Design review of an antibody Fv against a bacterial PhnB-like domain-containing protein

Target sequence (residues cited without a prefix): MAYDVPGAQSYDAGDKPVFVSVRGTDGDEITAYWKGLSQGATVVQDLAPAGWSPLYGMLKDRFGVTWVLDVTG

Starting Fv (heavy chain H: and light chain L:, each numbered sequentially): VH: QVQLQESGPGLVAPSQSLSITCTVSGFSLTKYNVNWVRQPPGKGLEWLGMISKKGTTSYNSALKSRLSISKDNSKSQVFLKMNSLHTDDTARYYCARLKNLAADYWGQGTTLTVSS VL: DIVLTQSPASLSASVGETVTITCRASGNIYYLLAWYQQKQGKSPQLLVYYALRLADGVPSRFSGSGSGTQYSLKINSLQPDDFGSYYCQHLYDSPYTFGGGTKLEIK

The two are predicted to dock like this:
Amino acid sequence: MAYDVPGAQSYDAGDKPVFVSVRGTDGDEITAYWKGLSQGATVVQDLAPAGWSPLYGMLKDRFGVTWVLDVTG
Amino acid sequence: QVQLQESGPGLVAPSQSLSITCTVSGFSLTKYNVNWVRQPPGKGLEWLGMISKKGTTSYNSALKSRLSISKDNSKSQVFLKMNSLHTDDTARYYCARLKNLAADYWGQGTTLTVSS
Amino acid sequence: DIVLTQSPASLSASVGETVTITCRASGNIYYLLAWYQQKQGKSPQLLVYYALRLADGVPSRFSGSGSGTQYSLKINSLQPDDFGSYYCQHLYDSPYTFGGGTKLEIK
């Protein structure tokens, strides 16, 4: 079974940002990064539990950099 | 085998200071944050503060001027100090380990009574 | 400060019933909510973290749900061992406040 990558198709119209992936086992550090980065950002996918990750989020900061944050494990 | 155990004076007079020690085992204070929580008799849980694995602290807004949290990583101990006690500070005091932004292990708690 | 309003404050239910306890936040907490059970005279025990995930060893009849500012704890097929008090806590912004609690009595 195939599944869509959340947010990628709806937000990829002509945008070619550098993607930065921050992965960690520490939810409070991931949440702290999210809070800092989300100020002035466009949230692509709210920080939330997902089937593949205990906590996952995606945002595009005010400089056009797309951040993917998730908790592993 | 994760354990936390609080120890404190039990009974303290008003206007004095409180010091409670949380001794932990089965995990390192350099890897986990620790919460302090209290519960007055017959009432709900009240968050007091936290010390992070890196040693930064945060506190309950209403109690911040009277609270201090510190730790000694090498002794596996976390300390809660509260100044200017009054009878409303009578409660059971808990320490708890944070993991995945939740308190997954709690001590048994220690009772503080503030009375003349 | 984010305030958690927990309801009901108390409830009674029969063994085998399904009950739901709610926790409403005064602002978005992004699923950073835990549920605890506290039996009389005992320390709290974690049931749910990240709003939706069961802690290890918690029976599958417990479940968390919700998003944004509205969260719930559901207990299917209530058992006698489920009586006690239940608390929600958010861990989004300091201070990491608790809800007021719900006392669950089994008939």

All structures and binding outcomes here are computer predictions, not measurements.

Step 1. H:N100R + H:L101Q + L:R53H changed CDR-H3 and CDR-L2. H:Asn100 had grazed the target's Thr25, H:Leu101 had packed against Gly27 and Asp28, and L:Arg53 against Pro54. Following these mutations, the Fv was predicted to bind more strongly, and it became the baseline. H:Arg100 hydrogen-bonded to the Gly73 backbone, while H:Gln101 kept the leucine's packing and added a hydrogen bond to Thr31. L:His53 lay against Pro49 and Pro54 and bonded to the Pro54 backbone. Adding polar contacts without sacrificing packing probably helped, though no single mutation could be credited.

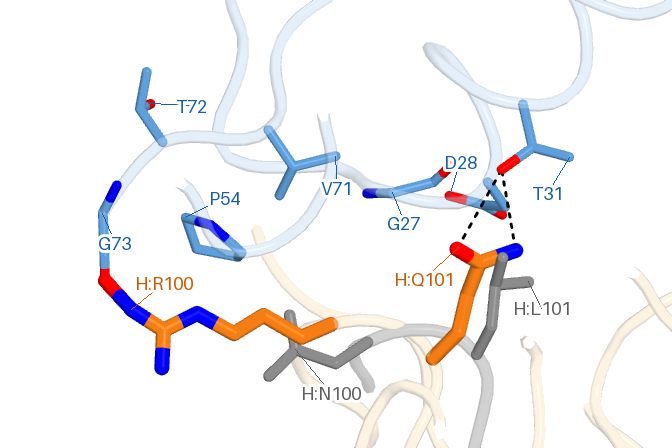
H:L101Q and H:N100R near target Gly27, Asp28, Thr31 and Gly73, with old side chains gray, new ones orange and target residues blue. Each close-up shows one of several predicted models, with close polar atoms joined by dashes; a bond that most other predictions lack is treated as absent in the text.

Step 2. L:Y92E replaced a CDR-L3 tyrosine that packed against Lys35 and held it through a backbone hydrogen bond. With this mutation, binding was expected to be comparable, and the baseline stood. The glutamate formed a salt bridge with Lys35, and L:Tyr30 and H:Lys53 gained contacts. However, the hydrogen bonds from H:Asn33 to Asp28 and from H:Gln101 to Thr31 disappeared, as did L:Leu32's packing on Thr31. Gains and losses apparently cancelled.

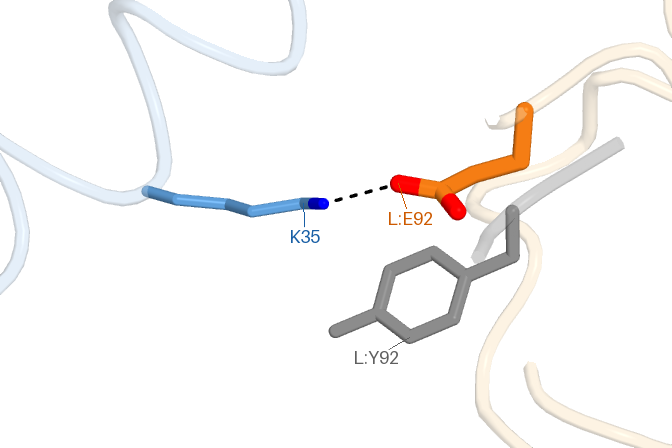
L:Y92E beside target Lys35.

Step 3. H:Q101F + L:Y31F altered the glutamine touching Gly27, Asp28 and Thr31 and a CDR-L1 tyrosine resting on Ala48 and Pro49. Put simply, the pair made the Fv stick far less tightly in the prediction, and it was dropped. No reliable binding arrangement emerged. Both substitutions removed hydrogen-bonding groups, and a phenyl ring may have been too bulky and nonpolar beside Asp28.

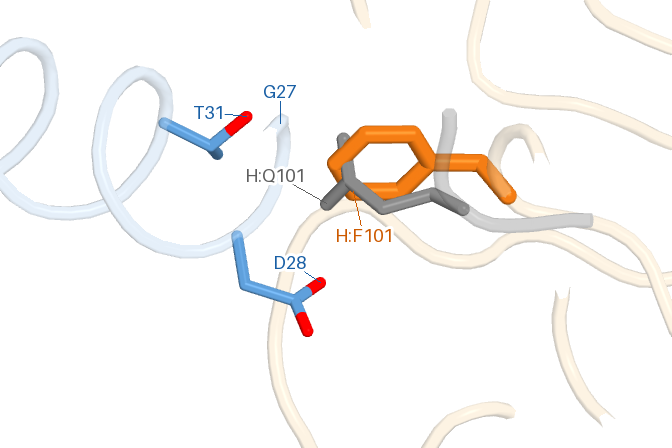
H:Q101F with target Gly27, Asp28 and Thr31.

Step 4. L:Y31D + L:Y50R + L:Y92K exchanged tyrosines for charged residues. L:Tyr31 had covered Ala48 and Pro49, L:Tyr50 in CDR-L2 had covered Pro54 and Leu55, and L:Tyr92 had held Lys35. The combination greatly weakened predicted binding and was discarded. The Fv could not be placed with confidence. Charges were plausibly poor substitutes for rings on this nonpolar surface, and L:Lys92 would have faced another lysine.

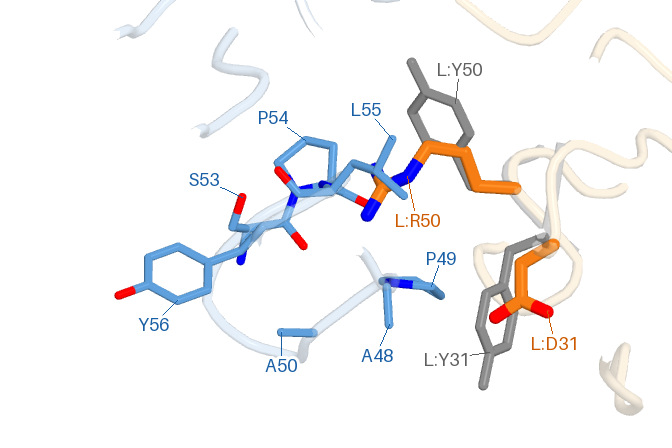
L:Y50R and L:Y31D laid onto the baseline's pose, near target Ala48, Pro49, Pro54 and Leu55.

Step 5. H:R100N + H:Q101L + L:H53Y restored the original CDR-H3 and enlarged the ring at L:53. The outgoing residues had hydrogen-bonded to Gly73, Thr31 and Pro54, respectively. This variant was predicted to underperform the baseline and was not kept. H:Asn100 found no lasting partner, while H:Leu101 and L:Tyr53 preserved the packing but not the hydrogen bonds. Although L:Tyr30 picked up Leu47, the result suggested that packing alone was not enough at these positions.

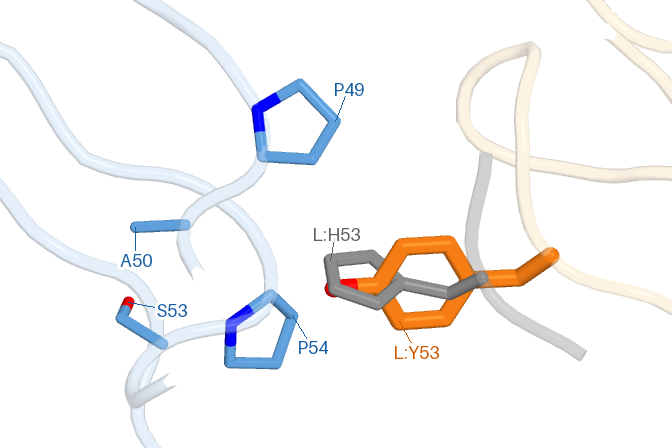
L:H53Y beside target Pro49 and Pro54.

Step 6. H:K53R + L:Y31I changed the CDR-H2 lysine paired with Asp26 and the tyrosine on Ala48 and Pro49. Against the target, this form was computed to perform far worse than the baseline, which stayed. Its position on the target was uncertain. Since arginine preserved the charge, losing the flat ring at L:31 seemed the likelier cause, but the two were not separated.

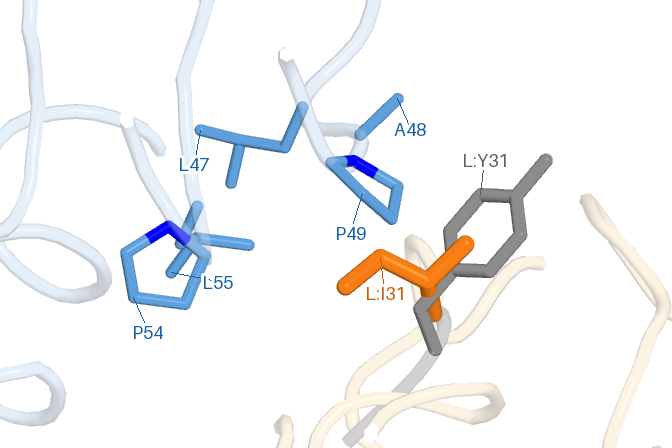
L:Y31I near target Ala48 and Pro49.

Step 7. L:Y50L + L:L52I + L:Y92Q replaced the residues lying against Pro54 and Leu55, against Pro49, and against Lys35, respectively. Following these mutations, the Fv was predicted to bind much more weakly, and they were set aside. No trustworthy complex was obtained. L:50 and L:52 remained hydrophobic, so shape and contact area may have mattered there, although the change at L:92 could also have contributed.

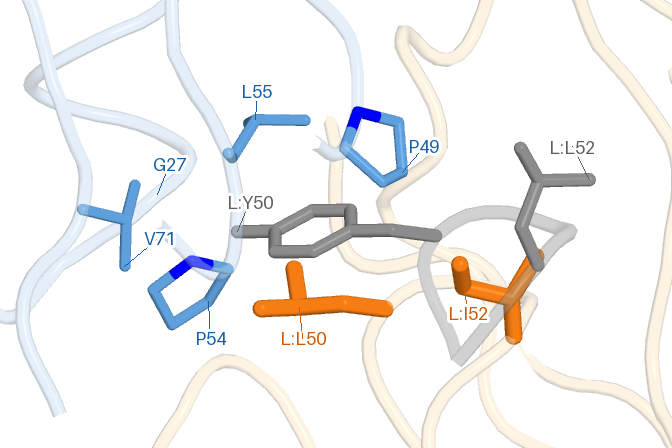
L:Y50L and L:L52I near target Pro49, Pro54 and Leu55.

Step 8. H:K53F removed the lysine that formed a salt bridge with Asp26. With this mutation alone, binding was likely to be poorer, so the lysine stayed. The phenylalanine packed against Asp26, and H:Gln101 gained a hydrogen bond to the Gly27 backbone. Evidently neither made up for losing a charged hydrogen-bond donor beside this acidic loop.

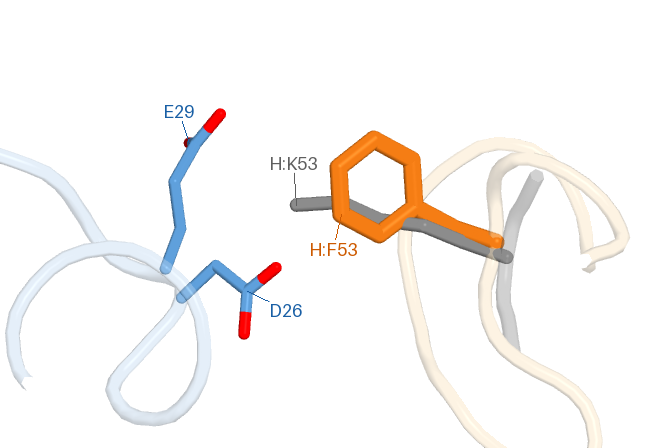
H:K53F with target Asp26 and Glu29.

Step 9. H:N33K + H:R100L + L:L32F changed a CDR-H1 asparagine bonded to Asp28, the arginine bonded to Gly73 and a CDR-L1 leucine packed on Thr31. Put simply, the modelled Fv held the target far less tightly, and the baseline was retained. There was no dependable structure to inspect. Leucine could not reproduce the arginine's hydrogen bond, and the larger residues at H:33 and L:32 may have crowded the target's helix.

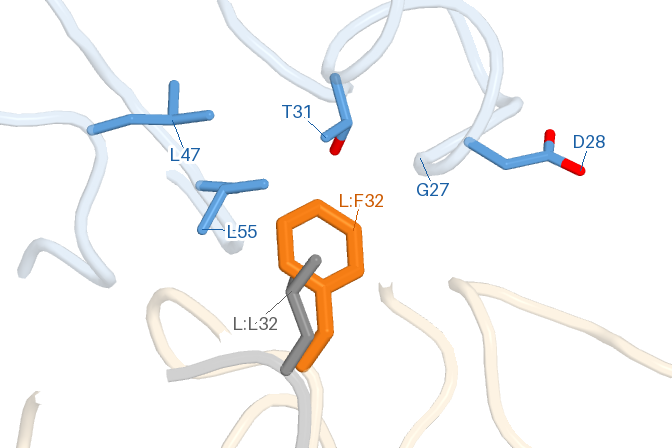
L:L32F near target Thr31 and Leu55.

Step 10. H:Q101R + L:L32Y + L:H53R enlarged the glutamine on Gly27, Asp28 and Thr31, the leucine on Thr31, and the histidine on Pro49 and Pro54. These mutations sharply weakened predicted binding and were rejected. The binding mode was left unresolved. The starting design had accommodated L:Arg53, so bulk at H:101 or L:32, both facing Thr31, was the more plausible problem.

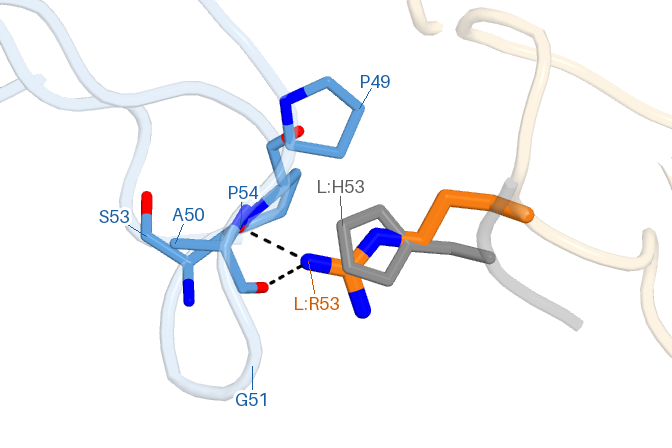
L:H53R beside target Pro49 and Pro54.

Step 11. H:K54P + L:L52F + L:Y92R replaced a CDR-H2 lysine paired with Glu29, the leucine on Pro49 and the tyrosine on Lys35. The variant was predicted to fall far short of the baseline and went no further. No convincing placement was found. Proline could not keep the salt bridge and may have distorted the loop, while L:Arg92 may have repelled Lys35.

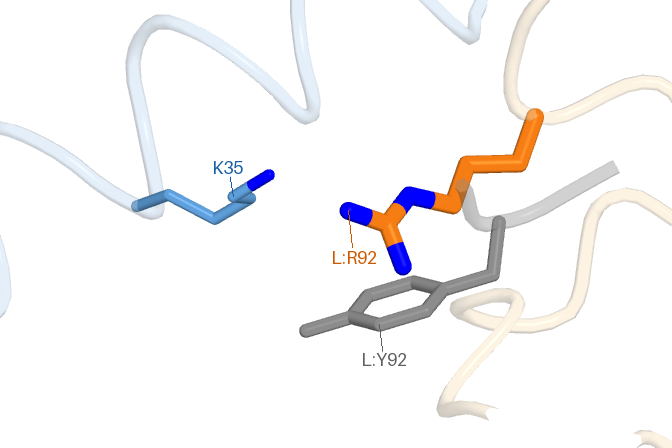
L:Y92R beside target Lys35.

Step 12. H:K99R + L:L91T + L:Y96K changed CDR-H3 and CDR-L3 residues that had no stable contact with the target. This form was computed to perform far better than the baseline and replaced it. L:Lys96 formed a salt bridge with Asp28, while L:Thr91 only brushed Asp28 and H:Arg99 only brushed Gly73. H:Met50 now packed against Asp28, and Asp26 gained a hydrogen bond from H:Asn33 while losing its salt bridge to H:Lys53. Giving Asp28 a positive partner was the likeliest explanation, though the mutations were not tested separately.

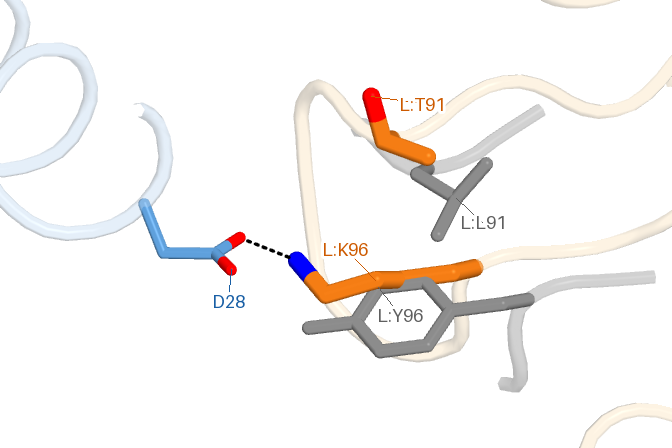
L:Y96K and L:L91T around target Asp28.

Step 13. L:Y31A + L:L32I + L:Y50I altered the residues covering Ala48 and Pro49, Thr31 and Leu55, and Pro54 and Leu55, respectively. Following these mutations, predicted binding was far weaker, and the baseline was unchanged. The Fv no longer had a well-defined position. Removing both aromatic rings probably left too little surface against the target's proline-containing loop.

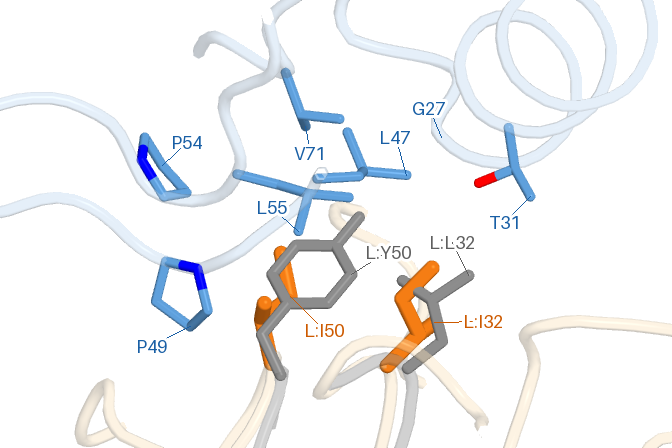
L:Y50I and L:L32I near target Thr31, Pro54 and Leu55.

Step 14. H:M50K + H:L98Q replaced a CDR-H2 methionine packed against Asp28 and a CDR-H3 leucine with no consistent target contact. With this pair, binding was expected to be better, and both were carried forward. H:Lys50 made a salt bridge to Asp28 and H:Gln98 hydrogen-bonded to it, while H:Asn33 released it. A carboxylate is costly to bury among nonpolar side chains, so the more polar surroundings probably suited it.

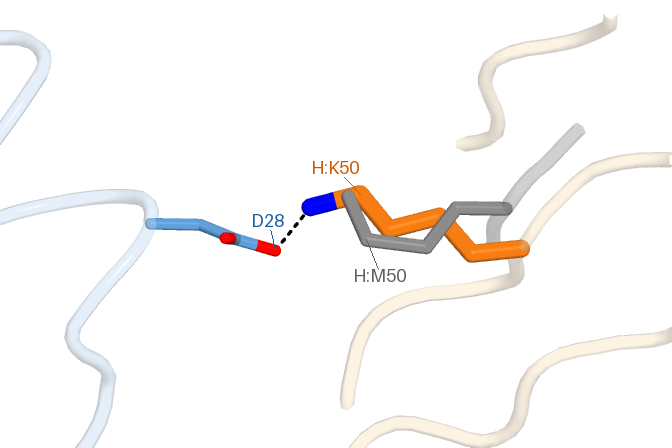
H:M50K beside target Asp28.

Step 15. L:Y50N + L:Y92V removed the tyrosines on Pro54 and Leu55 and on Lys35. Put simply, the Fv was predicted to stick far less tightly, and the pair was abandoned. No credible complex remained. A small polar asparagine seemed ill suited to covering proline and leucine, though valine's share of the loss was unknown.

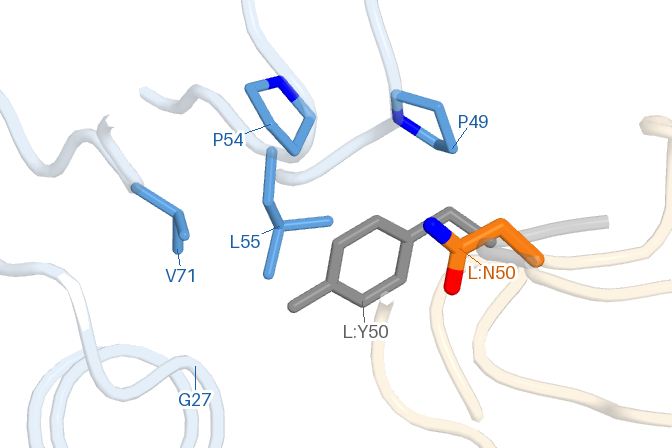
L:Y50N near target Pro54 and Leu55.

Step 16. L:Y30G removed a CDR-L1 side chain that only skimmed Leu47. The mutation strengthened predicted binding and joined the baseline. Glycine also only skimmed Leu47, and L:Asp93 lost its salt bridge with Lys35, so the contacts did not explain the gain. Extra backbone freedom in the loop was one possibility.

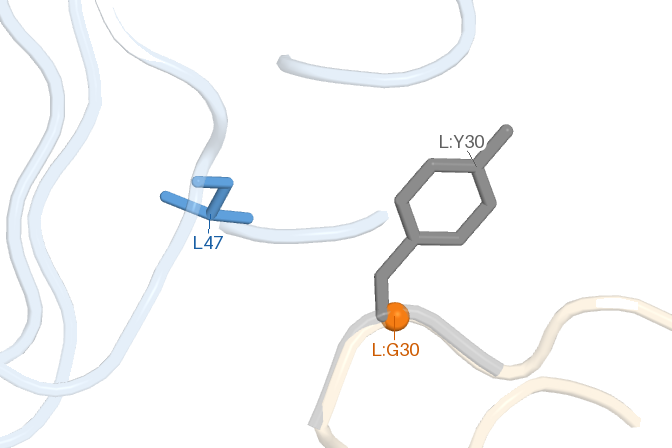
L:Y30G beside target Leu47.

Step 17. L:Y50L alone replaced the ring lying on Pro54 and Leu55. The variant was predicted to underperform the baseline by a wide margin, so the tyrosine stayed. Leucine kept Leu55 but touched Pro49 instead of Pro54, and H:Arg100 lost both its packing on Pro54 and its bond to Gly73. H:Asn33 regained Asp28, and H:Lys53 rearranged around Thr25 and Asp26. The ring thus appeared to cover Pro54 and also help position CDR-H3, consistent with the poor showing of every earlier variant lacking it.

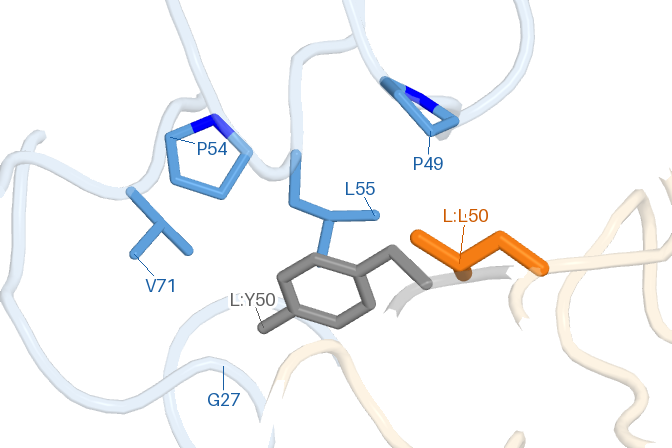
L:Y50L near target Pro49, Pro54 and Leu55.

Step 18. H:R100K + L:Y50N + L:Y92R changed the arginine touching Pro54 and Gly73, the tyrosine on Pro54 and Leu55, and the tyrosine on Lys35. Against the target, this form was computed to perform far worse than the baseline and was not adopted. Its binding geometry could not be established. Losing L:Tyr50 may have been enough, and a shorter H:100 and a positive charge facing Lys35 may have added to the loss.

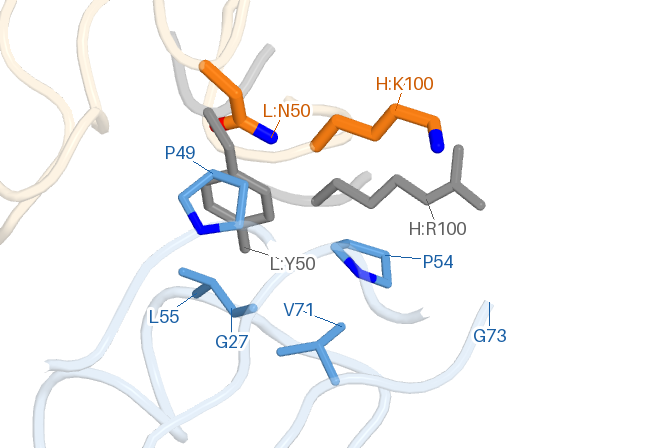
L:Y50N and H:R100K near target Pro54, Leu55 and Gly73.

The best design was the baseline from step 16, carrying H:M50K + H:L98Q + H:K99R + H:N100R + H:L101Q + L:Y30G + L:R53H + L:L91T + L:Y96K. It had a confidently modelled interface and was predicted to bind far better than the starting Fv.

Final sequence: VH: QVQLQESGPGLVAPSQSLSITCTVSGFSLTKYNVNWVRQPPGKGLEWLGKISKKGTTSYNSALKSRLSISKDNSKSQVFLKMNSLHTDDTARYYCARQRRQAADYWGQGTTLTVSS VL: DIVLTQSPASLSASVGETVTITCRASGNIGYLLAWYQQKQGKSPQLLVYYALHLADGVPSRFSGSGSGTQYSLKINSLQPDDFGSYYCQHTYDSPKTFGGGTKLEIK

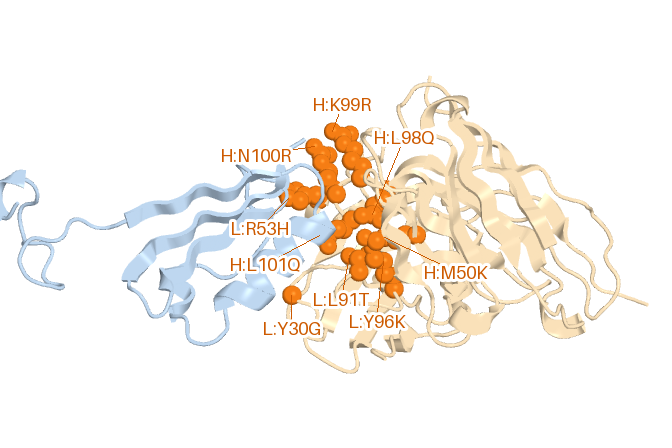
The whole final complex, with the target pale blue, the binder pale orange and side chains that differ from the start as orange spheres.

The predictions favored positive and polar side chains around the target's acidic stretch from Asp26 to Glu29. Asp28 was the focus, forming salt bridges with H:Lys50 and L:Lys96 and hydrogen bonds with H:Gln98 and H:Gln101, the latter also reaching Gly27 and Thr31. Around it, H:Asn33 bonded to Asp26, H:Lys53 to Thr25, and H:Lys54 paired with Glu29.

On the nonpolar patch of Ala48, Pro49, Pro54 and Leu55, the predictions favored aromatic rings supported by leucines. The evidence was firmest for L:Tyr50, while L:Tyr31, L:Leu32 and L:Leu52 were only changed in combinations. L:His53 and H:Arg100 bordered this patch, combining packing with hydrogen bonds to the target's backbone. Opposite Lys35, L:92 accepted tyrosine or glutamate, and the peripheral L:30 did better as glycine.

The predictions argued most directly against leucine in place of L:Tyr50 and phenylalanine in place of H:Lys53. Less certainly, because other mutations came with them, they disfavored replacing L:Tyr31, adding bulk at H:101 or L:32, and putting a positive charge at L:92.